An exposed aspartate near the end of a short helix is the most distinctive residue of this site. It belongs to a DNA-binding helix-turn-helix protein from Providencia, possibly represented here by a single domain, and the binder was an antibody Fv. The structures and binding changes that follow were predicted by a computational model, and none was observed at the bench.

Target sequence: MNNNHTISEIIGHKIKFIRERKKLPLQEVADAVGIDEMQQIRYEKGQSRIPIDKLKQYADYFGINMVTFFIFTEVEKKKIREHVKKTEKFIS

Starting antibody: VH: QVKLVESGGGVVQPGRSLRLSCEASGFTSNNSAMHWVRQAPGKGLEWVAVIYLLSGKTYYADSVKGRFTISRDNSKNTVFMQMDSLRAEDTAVYYCHRTAPFLRPPLDYWGQGTLVTVSS VL: DIQMTQSPSTLSASVGDRVTITCRASQFIDSYLAWYQQKPGKAPKLLIYKASSLQSGVPSRFSGSGSETHFTLTISSLQPDDVATYYCQEYRRRPSTFGQGTKVEIK

Backbone model:
């Protein structure tokens, strides 16, 4: 799939977590944002990059501010920092 | 106050058309789904159709597919169902039903229903 | 389409009795099943969602259980206010499907 989707994977996991906490089936969330169930699975797994307009639709659907997807836990921040370090090493 | 009001029911002959409306008031967003559920006299509930207000995506029960069309006008907070080629078996009370299980509390609102009678 | 079969069709019990209604899906629906209560002349009311989650304002004597294809609604101690028809509904897939209903009566 890809090796540079760390933030997409984190945000996809957040979408899955919210869906499961709200006890919603995959098809319900997919239908609400206008995609098919396979695309919903790919987004939740971080296997596709989520367009910013689509992320806004998820926020609208869940009734949250889109900024919420970017409030990272300490574990997630660590993963982002480690990814940035690997990218910087390859550039230098 | 959240409220759903159906209108447009009536008595029609087979083969004719009716248009149902469901007007919502007291809702602040278009992030829910709107369903039509019908109940023939003395019978159980039958799911008919849904429209997702955010995406516009629709689904229909096989019994009405090709004859009924659900649509929305979000600026008027209204969902419509165009019912063409009506049959006697379409006789029922038609409820609009708004669902948003992600809200706290989960959204479960029903209208009071509108009667459609299809008879010669 | 998924077929939803409820049993029994009619149930008669005394006040205070434990009442159990079953619902079977023709296909796997995980736990995406809801239970509704409907009194005559009224719109249905959601009691339980995701098989076992109690809706706000619903008395704790109502409970739901089951997963995959077999589900139950239980009223631990039947009250006169519980006389109604009860429907299960799967919402895993579209089209969604209701069961045929179970009418609960006192005595």
């Amino acid at each position: 799939m890809n090796n540079n989707h760390t933030i997409s994977e984190i945000i996809g996991h957040k979408i899955k977590f919210i869906r499961e906490r709200k006890k919603l089936p995959l098809q319900e969330v997919a239908d609400a944002v206008g995609i098919d169930e396979m695309q919903q699975i790919r987004y939740e797994k971080g296997q596709s990059r989520i367009p910013i307009d689509k992320l806004k639709q998820y926020a609208d659907y869940f009734g949250i501010n889109m900024v919420t997807f970017f409030i990272f836990t300490e574990v997630e921040k660590k993963k982002i920092r480690e990814h940035v370090k690997k990218t910087e090493k390859f550039i230098s | 106050q959240v409220k759903l009001v159906e209108s447009g029911g009536g008595v029609v002959q087979p083969g004719r058309s009716l248009r149902l409306s469901c007007e919502a008031s007291g809702f602040t967003s278009n992030n829910s789904a709107m369903h039509w559920v019908r109940q023939a006299p003395g019978k159980g509930l039958e799911w008919v159709a849904v429209i997702y207000l955010l995406s516009g995506k629709t689904y229909y029960a096989d019994s009405v597919k090709g004859r009924f069309t659900i649509s929305r006008d979000n600026s008027k907070n209204t969902v419509f169902m165009q019912m063409d080629s009506l049959r006697a078996e379409d006789t029922a009370v038609y409820y609009c039903h708004r669902t948003a299980p992600f809200l706290r509390p989960p959204l479960d609102y029903w209208g009071q229903g509108t009667l459609v009678t299809v008879s010669s | 389409d998924i077929q939803m079969t409820q049993s029994p069709s009619t149930l008669s019990a005394s006040v205070g009795d434990r009442v159990t209604i079953t619902c079977r899906a023709s296909q796997f629906i995980d736990s995406y099943l809801a239970w509704y209560q409907q009194k005559p002349g009224k719109a249905p009311k959601l009691l339980i969602y995701k098989a076992s989650s109690l809706q706000s304002g619903v008395p704790s004597r109502f409970s739901g259980s089951g997963s995959e294809t077999h589900f139950t609604l239980t009223i631990s101690s039947l009250q006169p206010d519980d006389v109604a028809t009860y429907y299960c509904q799967e919402y895993r897939r579209r089209p969604s499907t209701f069961g045929q209903g179970t009418k609960v009566e006192i005595k």

Numbering runs sequentially along each chain. Antibody residues carry HC or LC, for heavy or light chain, and all others belong to the target.

In the starting model, that aspartate, Asp31, formed a salt bridge with HC Lys57 and a hydrogen bond with HC Tyr59. Nearby, Glu28 and Glu37 paired with arginines of CDR-L3. Leu24, Pro25 and Tyr61 offered nonpolar surface, while Lys22 and Lys23 formed a basic edge.

The first mutant was HC Pro101Ala, in CDR-H3, where the proline rested against Leu24. Predicted binding was unchanged. The alanine only grazed Lys22, Leu24 and Glu28, suggesting that the proline's contact contributed little. The swap was not kept.

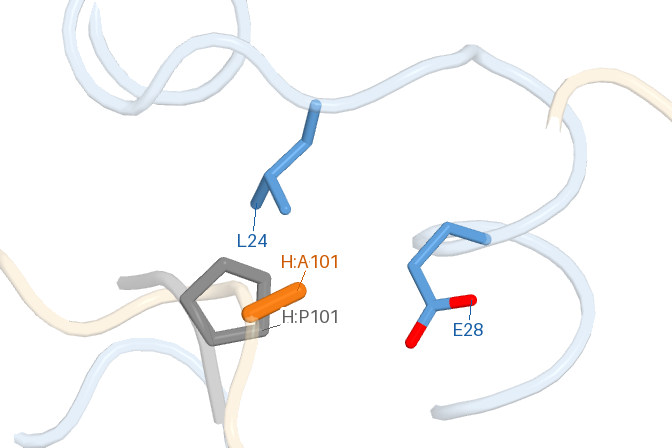
HC Pro101Ala beside target Leu24 and Glu28, with the old side chain gray, the new one orange and target residues blue. Dashes in these pictures mark polar contacts in a single prediction; the text follows the consensus of the predictions, so the two can differ.

LC Arg93Pro replaced a CDR-L3 arginine that formed a salt bridge with Glu37. It underperformed the starting design in silico, and the model could not place it reliably. Proline removes the charge and also restricts the backbone, so either effect could have been responsible.

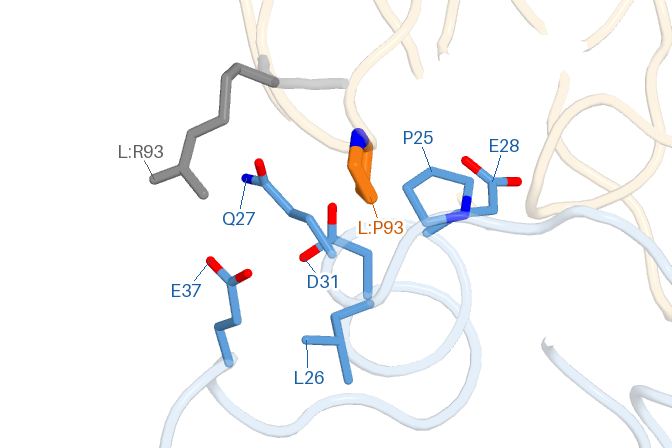
LC Arg93Pro, laid onto the earlier design's pose, near target Gln27, Glu28 and Glu37.

HC Leu54Gly/LC Arg93Pro combined that swap with one in CDR-H2, where the leucine lay against Asp60 and Tyr61. This mutant ranked far lower than the start, again with an uncertain pose. Since the proline alone had cost less, removing the leucine probably added to the damage, as glycine has no side chain to cover a tyrosine ring.

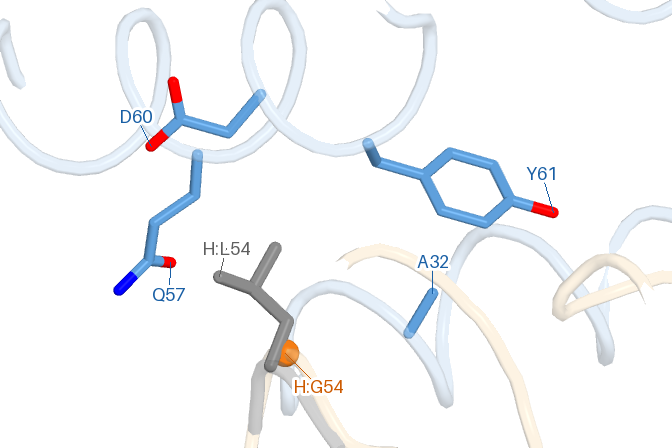
HC Leu54Gly, laid onto the earlier design's pose, near target Asp60 and Tyr61.

Next door, HC Ser55Gly changed a serine that hydrogen-bonded to the backbone of Asp31 and touched Val33. Predicted binding was reduced. Glycine lost both interactions and merely brushed Ala32. It may also have loosened the loop, so this mutant alone could not show which loss mattered.

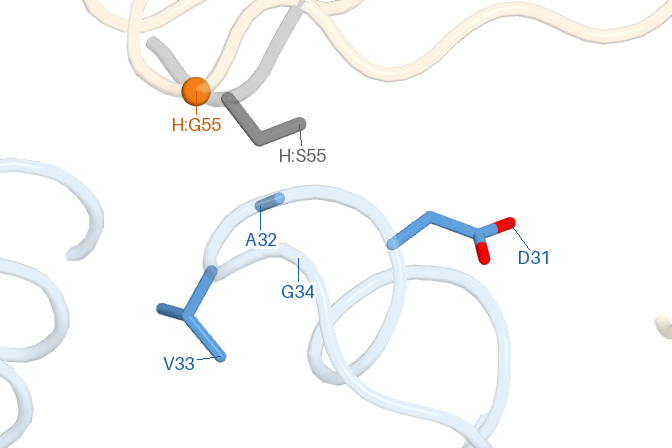
HC Ser55Gly beside target Asp31, Ala32 and Val33.

HC Phe102Ile altered a CDR-H3 residue that sat against Leu24 and Tyr61 while its backbone hydrogen-bonded to Lys22. The mutant outperformed the start in silico and became the best design so far. Isoleucine kept the backbone bond but not the ring's packing. HC Pro101 now reached Tyr61, and HC Asn31 lost its hydrogen bond to the Asp60 backbone. A smaller hydrophobic residue may have let the loop settle better, though the contacts gave no clear explanation.

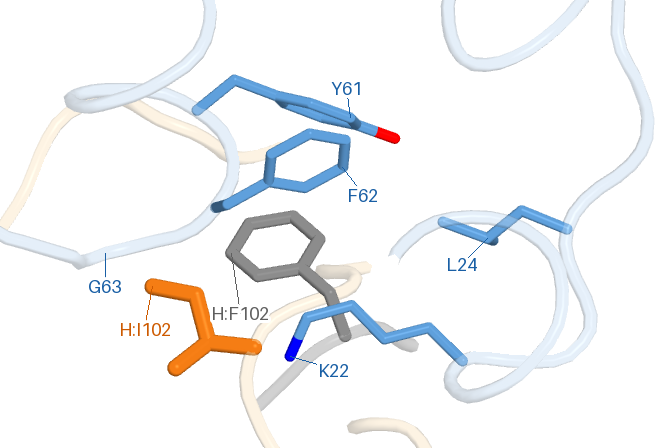
HC Phe102Ile among target Lys22, Leu24, Tyr61 and Phe62.

On that background, HC Ser55Ala revisited the serine that touched Val33 and the Asp31 backbone. The swap was predicted to be advantageous and was carried forward with HC Ile102. Alanine gave up the hydrogen bond but stayed against Val33. Around it, HC Leu54 gained contact with Gln57, HC Lys57 with Gly34 and HC Pro101 with Glu28. HC Pro101 left Tyr61, HC Ile102 lost its backbone bond to Lys22, and LC Tyr49 eased away from Lys23. Read alongside the glycine mutant, this suggested that the hydroxyl was dispensable, whereas a small side chain against the valine was useful.

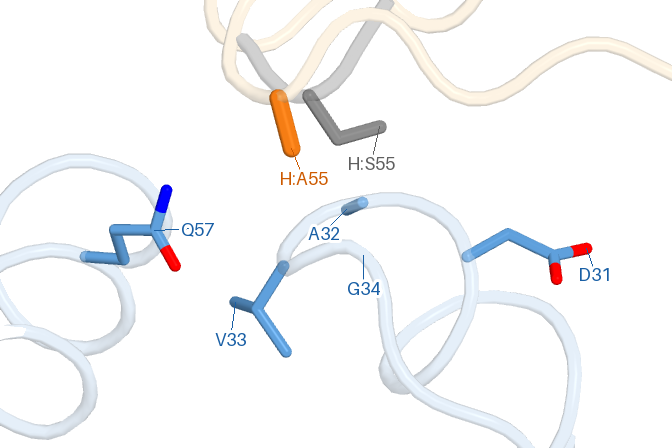
HC Ser55Ala beside target Asp31, Val33 and Gly34.

In CDR-L1, LC Tyr32Ser replaced a tyrosine that covered Leu24 and Pro25 and hydrogen-bonded to the Leu24 backbone. It ranked lower than the best design so far. Serine scarcely reached Pro25, and other contacts disappeared too: HC Tyr52 with Glu28 (its hydrogen bond), HC Arg104 with Lys22 (its packing) and LC Ser53 with Lys23. The ring may have steadied the wider interface by lying on this nonpolar loop.

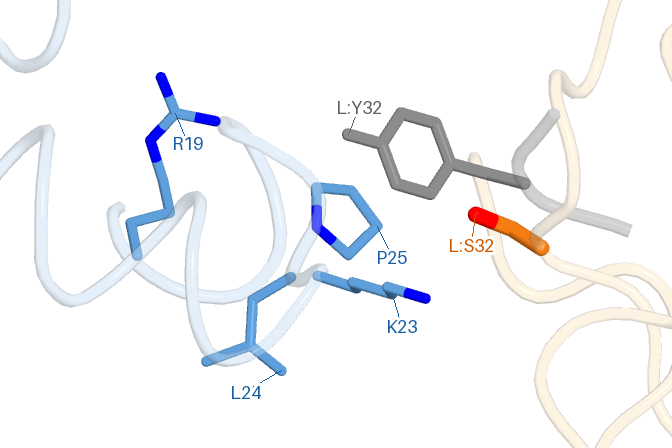
LC Tyr32Ser next to target Lys23, Leu24 and Pro25.

HC Arg104Ala shortened a CDR-H3 arginine that lay along Lys22 and hydrogen-bonded to its backbone. The model tolerated the swap, with no gain, and it was set aside. Alanine made no lasting contact with the target. Perhaps the arginine's bond had been offset by the cost of holding a positive charge beside a lysine.

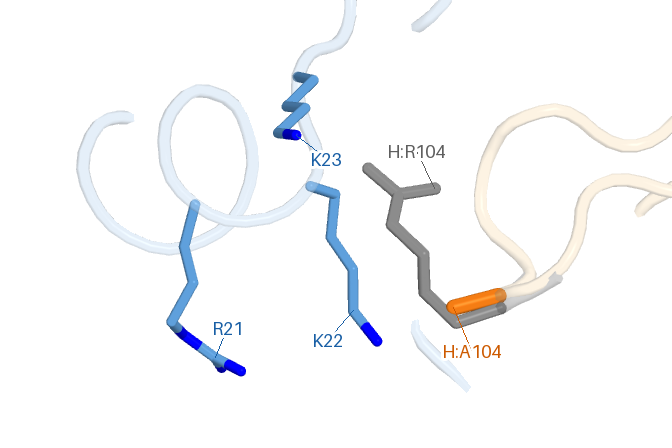
HC Arg104Ala near target Arg21, Lys22 and Lys23.

LC Tyr32Trp returned to the tyrosine that lay over Leu24 and Pro25 and bonded to the Leu24 backbone. This mutant ranked level with the best design so far, so tyrosine stayed. Tryptophan lacked the hydrogen bond but covered both residues and extended to Lys23. Unlike serine, a larger ring apparently supplied what the position needed.

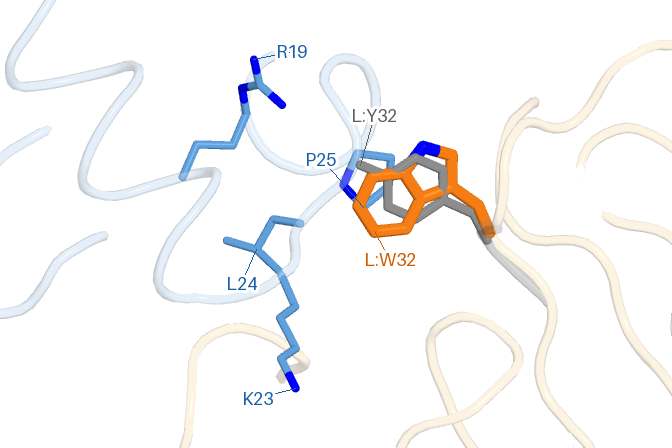
LC Tyr32Trp next to target Lys23, Leu24 and Pro25.

In CDR-L2, LC Ser53Ala removed a hydroxyl that hydrogen-bonded to Lys23. Predicted binding was essentially unchanged, and serine was retained. Alanine had no persistent target contact. A bond to a flexible surface lysine is often worth little, because water can serve as an equally good partner.

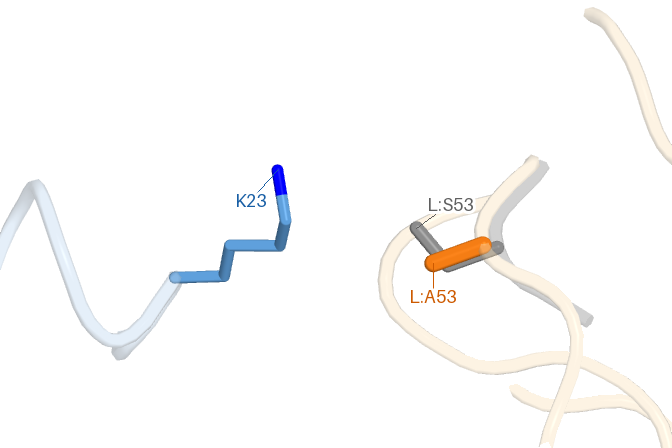
LC Ser53Ala near target Lys23.

HC Tyr52Ile changed a CDR-H2 tyrosine that hydrogen-bonded to Glu28 and rested on Asp31 and Ala32. The swap was predicted to be severely damaging, and no trustworthy pose emerged. Isoleucine has neither a flat face to lay along the helix nor a hydroxyl for the glutamate. Either loss could have mattered, and without a pose the explanation remained tentative.

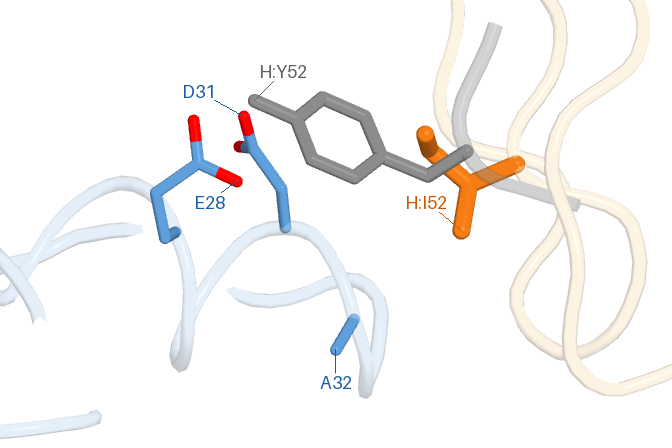
HC Tyr52Ile beside target Glu28, Asp31 and Ala32.

LC Arg93Pro was then tested on the best design so far, where the arginine still paired with Glu37. It underperformed by a wide margin in silico. Proline made no stable target contact. HC Tyr52 lost its bond to Glu28, HC Lys57 its packing on Asp31 and HC Pro101 its contact with Leu24. In exchange, HC Asn31 regained the Asp60 backbone and HC Ile102 touched Glu28. Such distant changes suggested that the proline had shifted the whole fit, beyond simply removing a salt bridge.

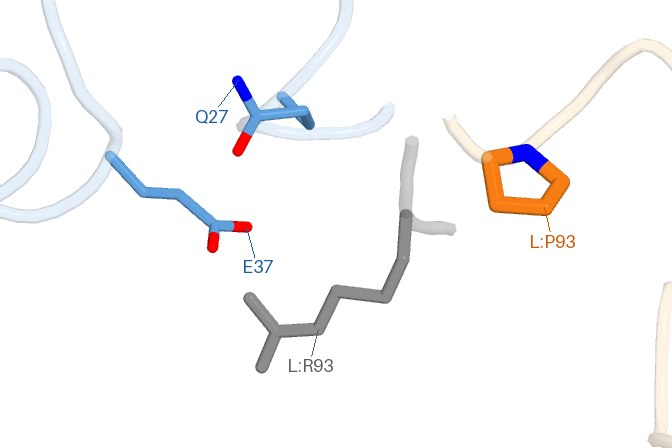
LC Arg93Pro near target Gln27 and Glu37.

HC Leu54Glu/Arg104Tyr altered both the leucine lying against Gln57, Asp60 and Tyr61 and the arginine bonded to the Lys22 backbone. The mutant ranked far lower. The glutamate sat close to Asp60, bringing negative charges together, while the tyrosine leaned on Lys22 without the hydrogen bond. HC Ala55 left Val33, and CDR-H3 rearranged its contacts with Lys22, Glu28 and Tyr61. Because HC Arg104 had proved dispensable, repulsion at HC position 54 was the likelier cause, but neither swap was tested alone.

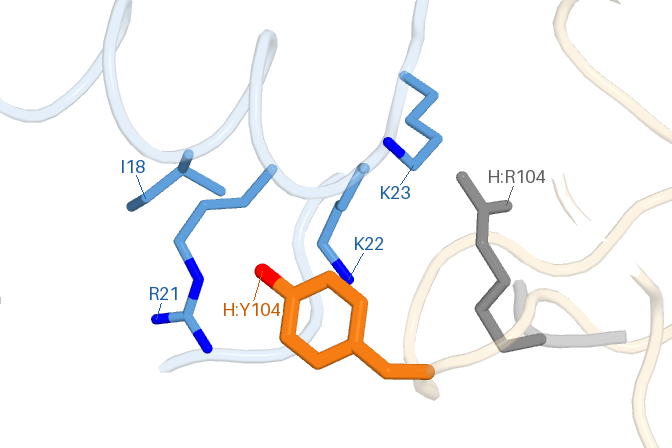
HC Arg104Tyr near target Arg21, Lys22 and Lys23.

HC Pro101Tyr/LC Tyr49Phe paired a change to the proline touching Leu24 and Glu28 with one to a framework tyrosine that just skimmed Lys23. Predicted binding was improved, and both swaps joined the best design so far. HC Tyr101 made only glancing contact with Lys22, Leu24 and Glu28, LC Phe49 remained marginal at Lys23, and LC Arg94 stopped packing against Gln27. These contacts did not explain the gain, and neither swap could be credited individually.

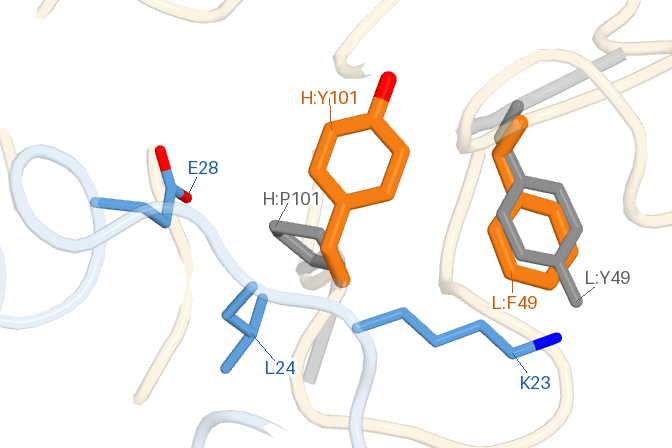
HC Pro101Tyr/LC Tyr49Phe near target Lys23, Leu24 and Glu28.

LC Tyr32Phe removed only the hydroxyl from the ring that covered Leu24 and Pro25 and bonded to the Leu24 backbone. The swap was predicted to be neutral and was not adopted. Phenylalanine kept the packing without the hydrogen bond. Together with the serine and tryptophan mutants, this pointed to the aromatic surface as the useful feature.

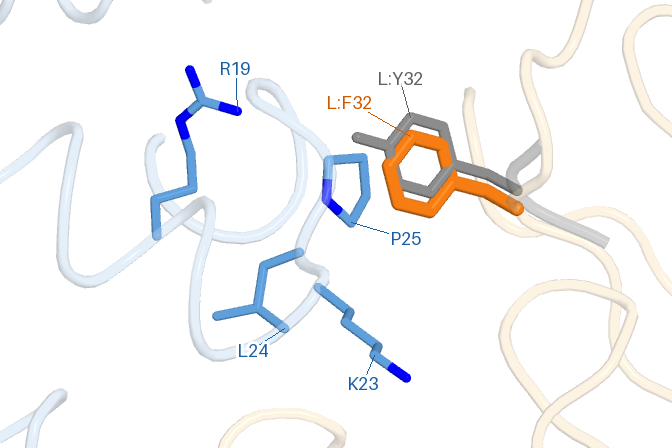
LC Tyr32Phe next to target Leu24 and Pro25.

HC Ala55Asn/LC Tyr91Asn replaced the alanine against Val33 and a CDR-L3 tyrosine against Pro25. In silico, it fell far below the best design so far. HC Asn55 hydrogen-bonded to the backbones of Asp31 and Ala32 and touched Gly34 instead of Val33, while LC Asn91 hardly reached Pro25. The new hydrogen bonds apparently could not make up for the lost nonpolar contacts, although the blame could not be divided between the swaps.

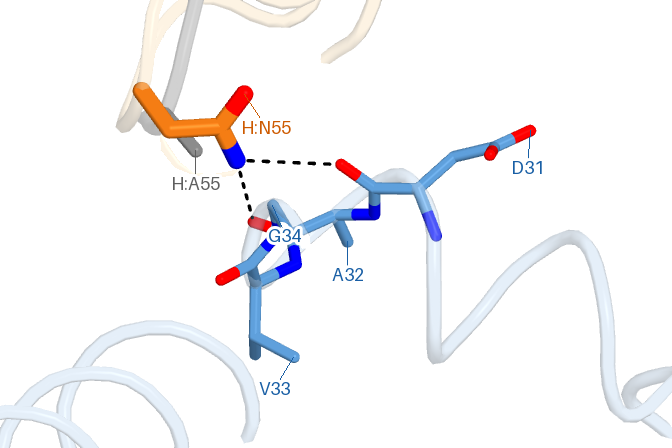
HC Ala55Asn beside target Asp31, Ala32, Val33 and Gly34.

The best design overall was therefore HC Ser55Ala/Pro101Tyr/Phe102Ile with LC Tyr49Phe, which ranked far higher than the start and had a confidently predicted interface. In that model, HC Ile102 nestled among Lys22, Leu24, Tyr61 and Phe62. LC Arg92 paired with Glu37 and LC Arg94 with Glu28 and Asp31. LC Arg93 no longer held its salt bridge, another hint that proline's harm had involved the backbone.

Final antibody: VH: QVKLVESGGGVVQPGRSLRLSCEASGFTSNNSAMHWVRQAPGKGLEWVAVIYLLAGKTYYADSVKGRFTISRDNSKNTVFMQMDSLRAEDTAVYYCHRTAYILRPPLDYWGQGTLVTVSS VL: DIQMTQSPSTLSASVGDRVTITCRASQFIDSYLAWYQQKPGKAPKLLIFKASSLQSGVPSRFSGSGSETHFTLTISSLQPDDVATYYCQEYRRRPSTFGQGTKVEIK

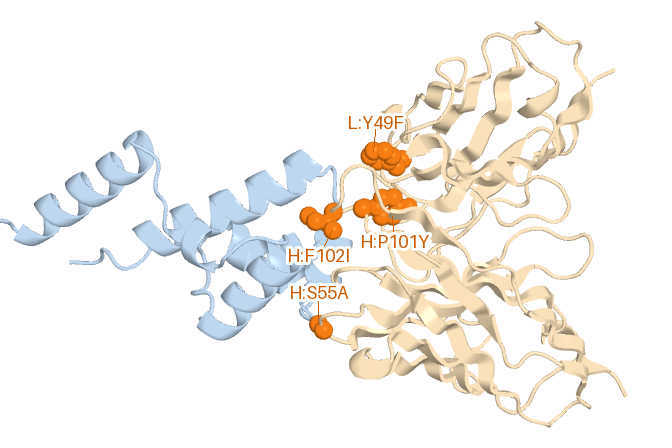
The final complex, with the target pale blue, the antibody pale orange and side chains that differ from the start as orange spheres.

For this target, the predictions favor tyrosine at HC 52, lying along the helix that carries Glu28, Asp31 and Ala32. They favor leucine at HC 54 beside Tyr61, alanine at HC 55 against Val33, isoleucine over phenylalanine at HC 102, and an aromatic ring at LC 32 over Leu24 and Pro25. HC Tyr101 and LC Phe49 are supported only as a pair, and LC Tyr91 only by a double mutant. The acidic residues were met by HC Lys57, HC Tyr59, LC Arg92 and LC Arg94, although these were never varied. Hydrogen bonds from HC 104 and LC 53 to the lysine edge appeared optional. The predictions argue against proline at LC 93, glycine at HC 54 or 55, shrinking the rings at HC 52 or LC 32 to nonaromatic residues, and probably a negative charge facing Asp60.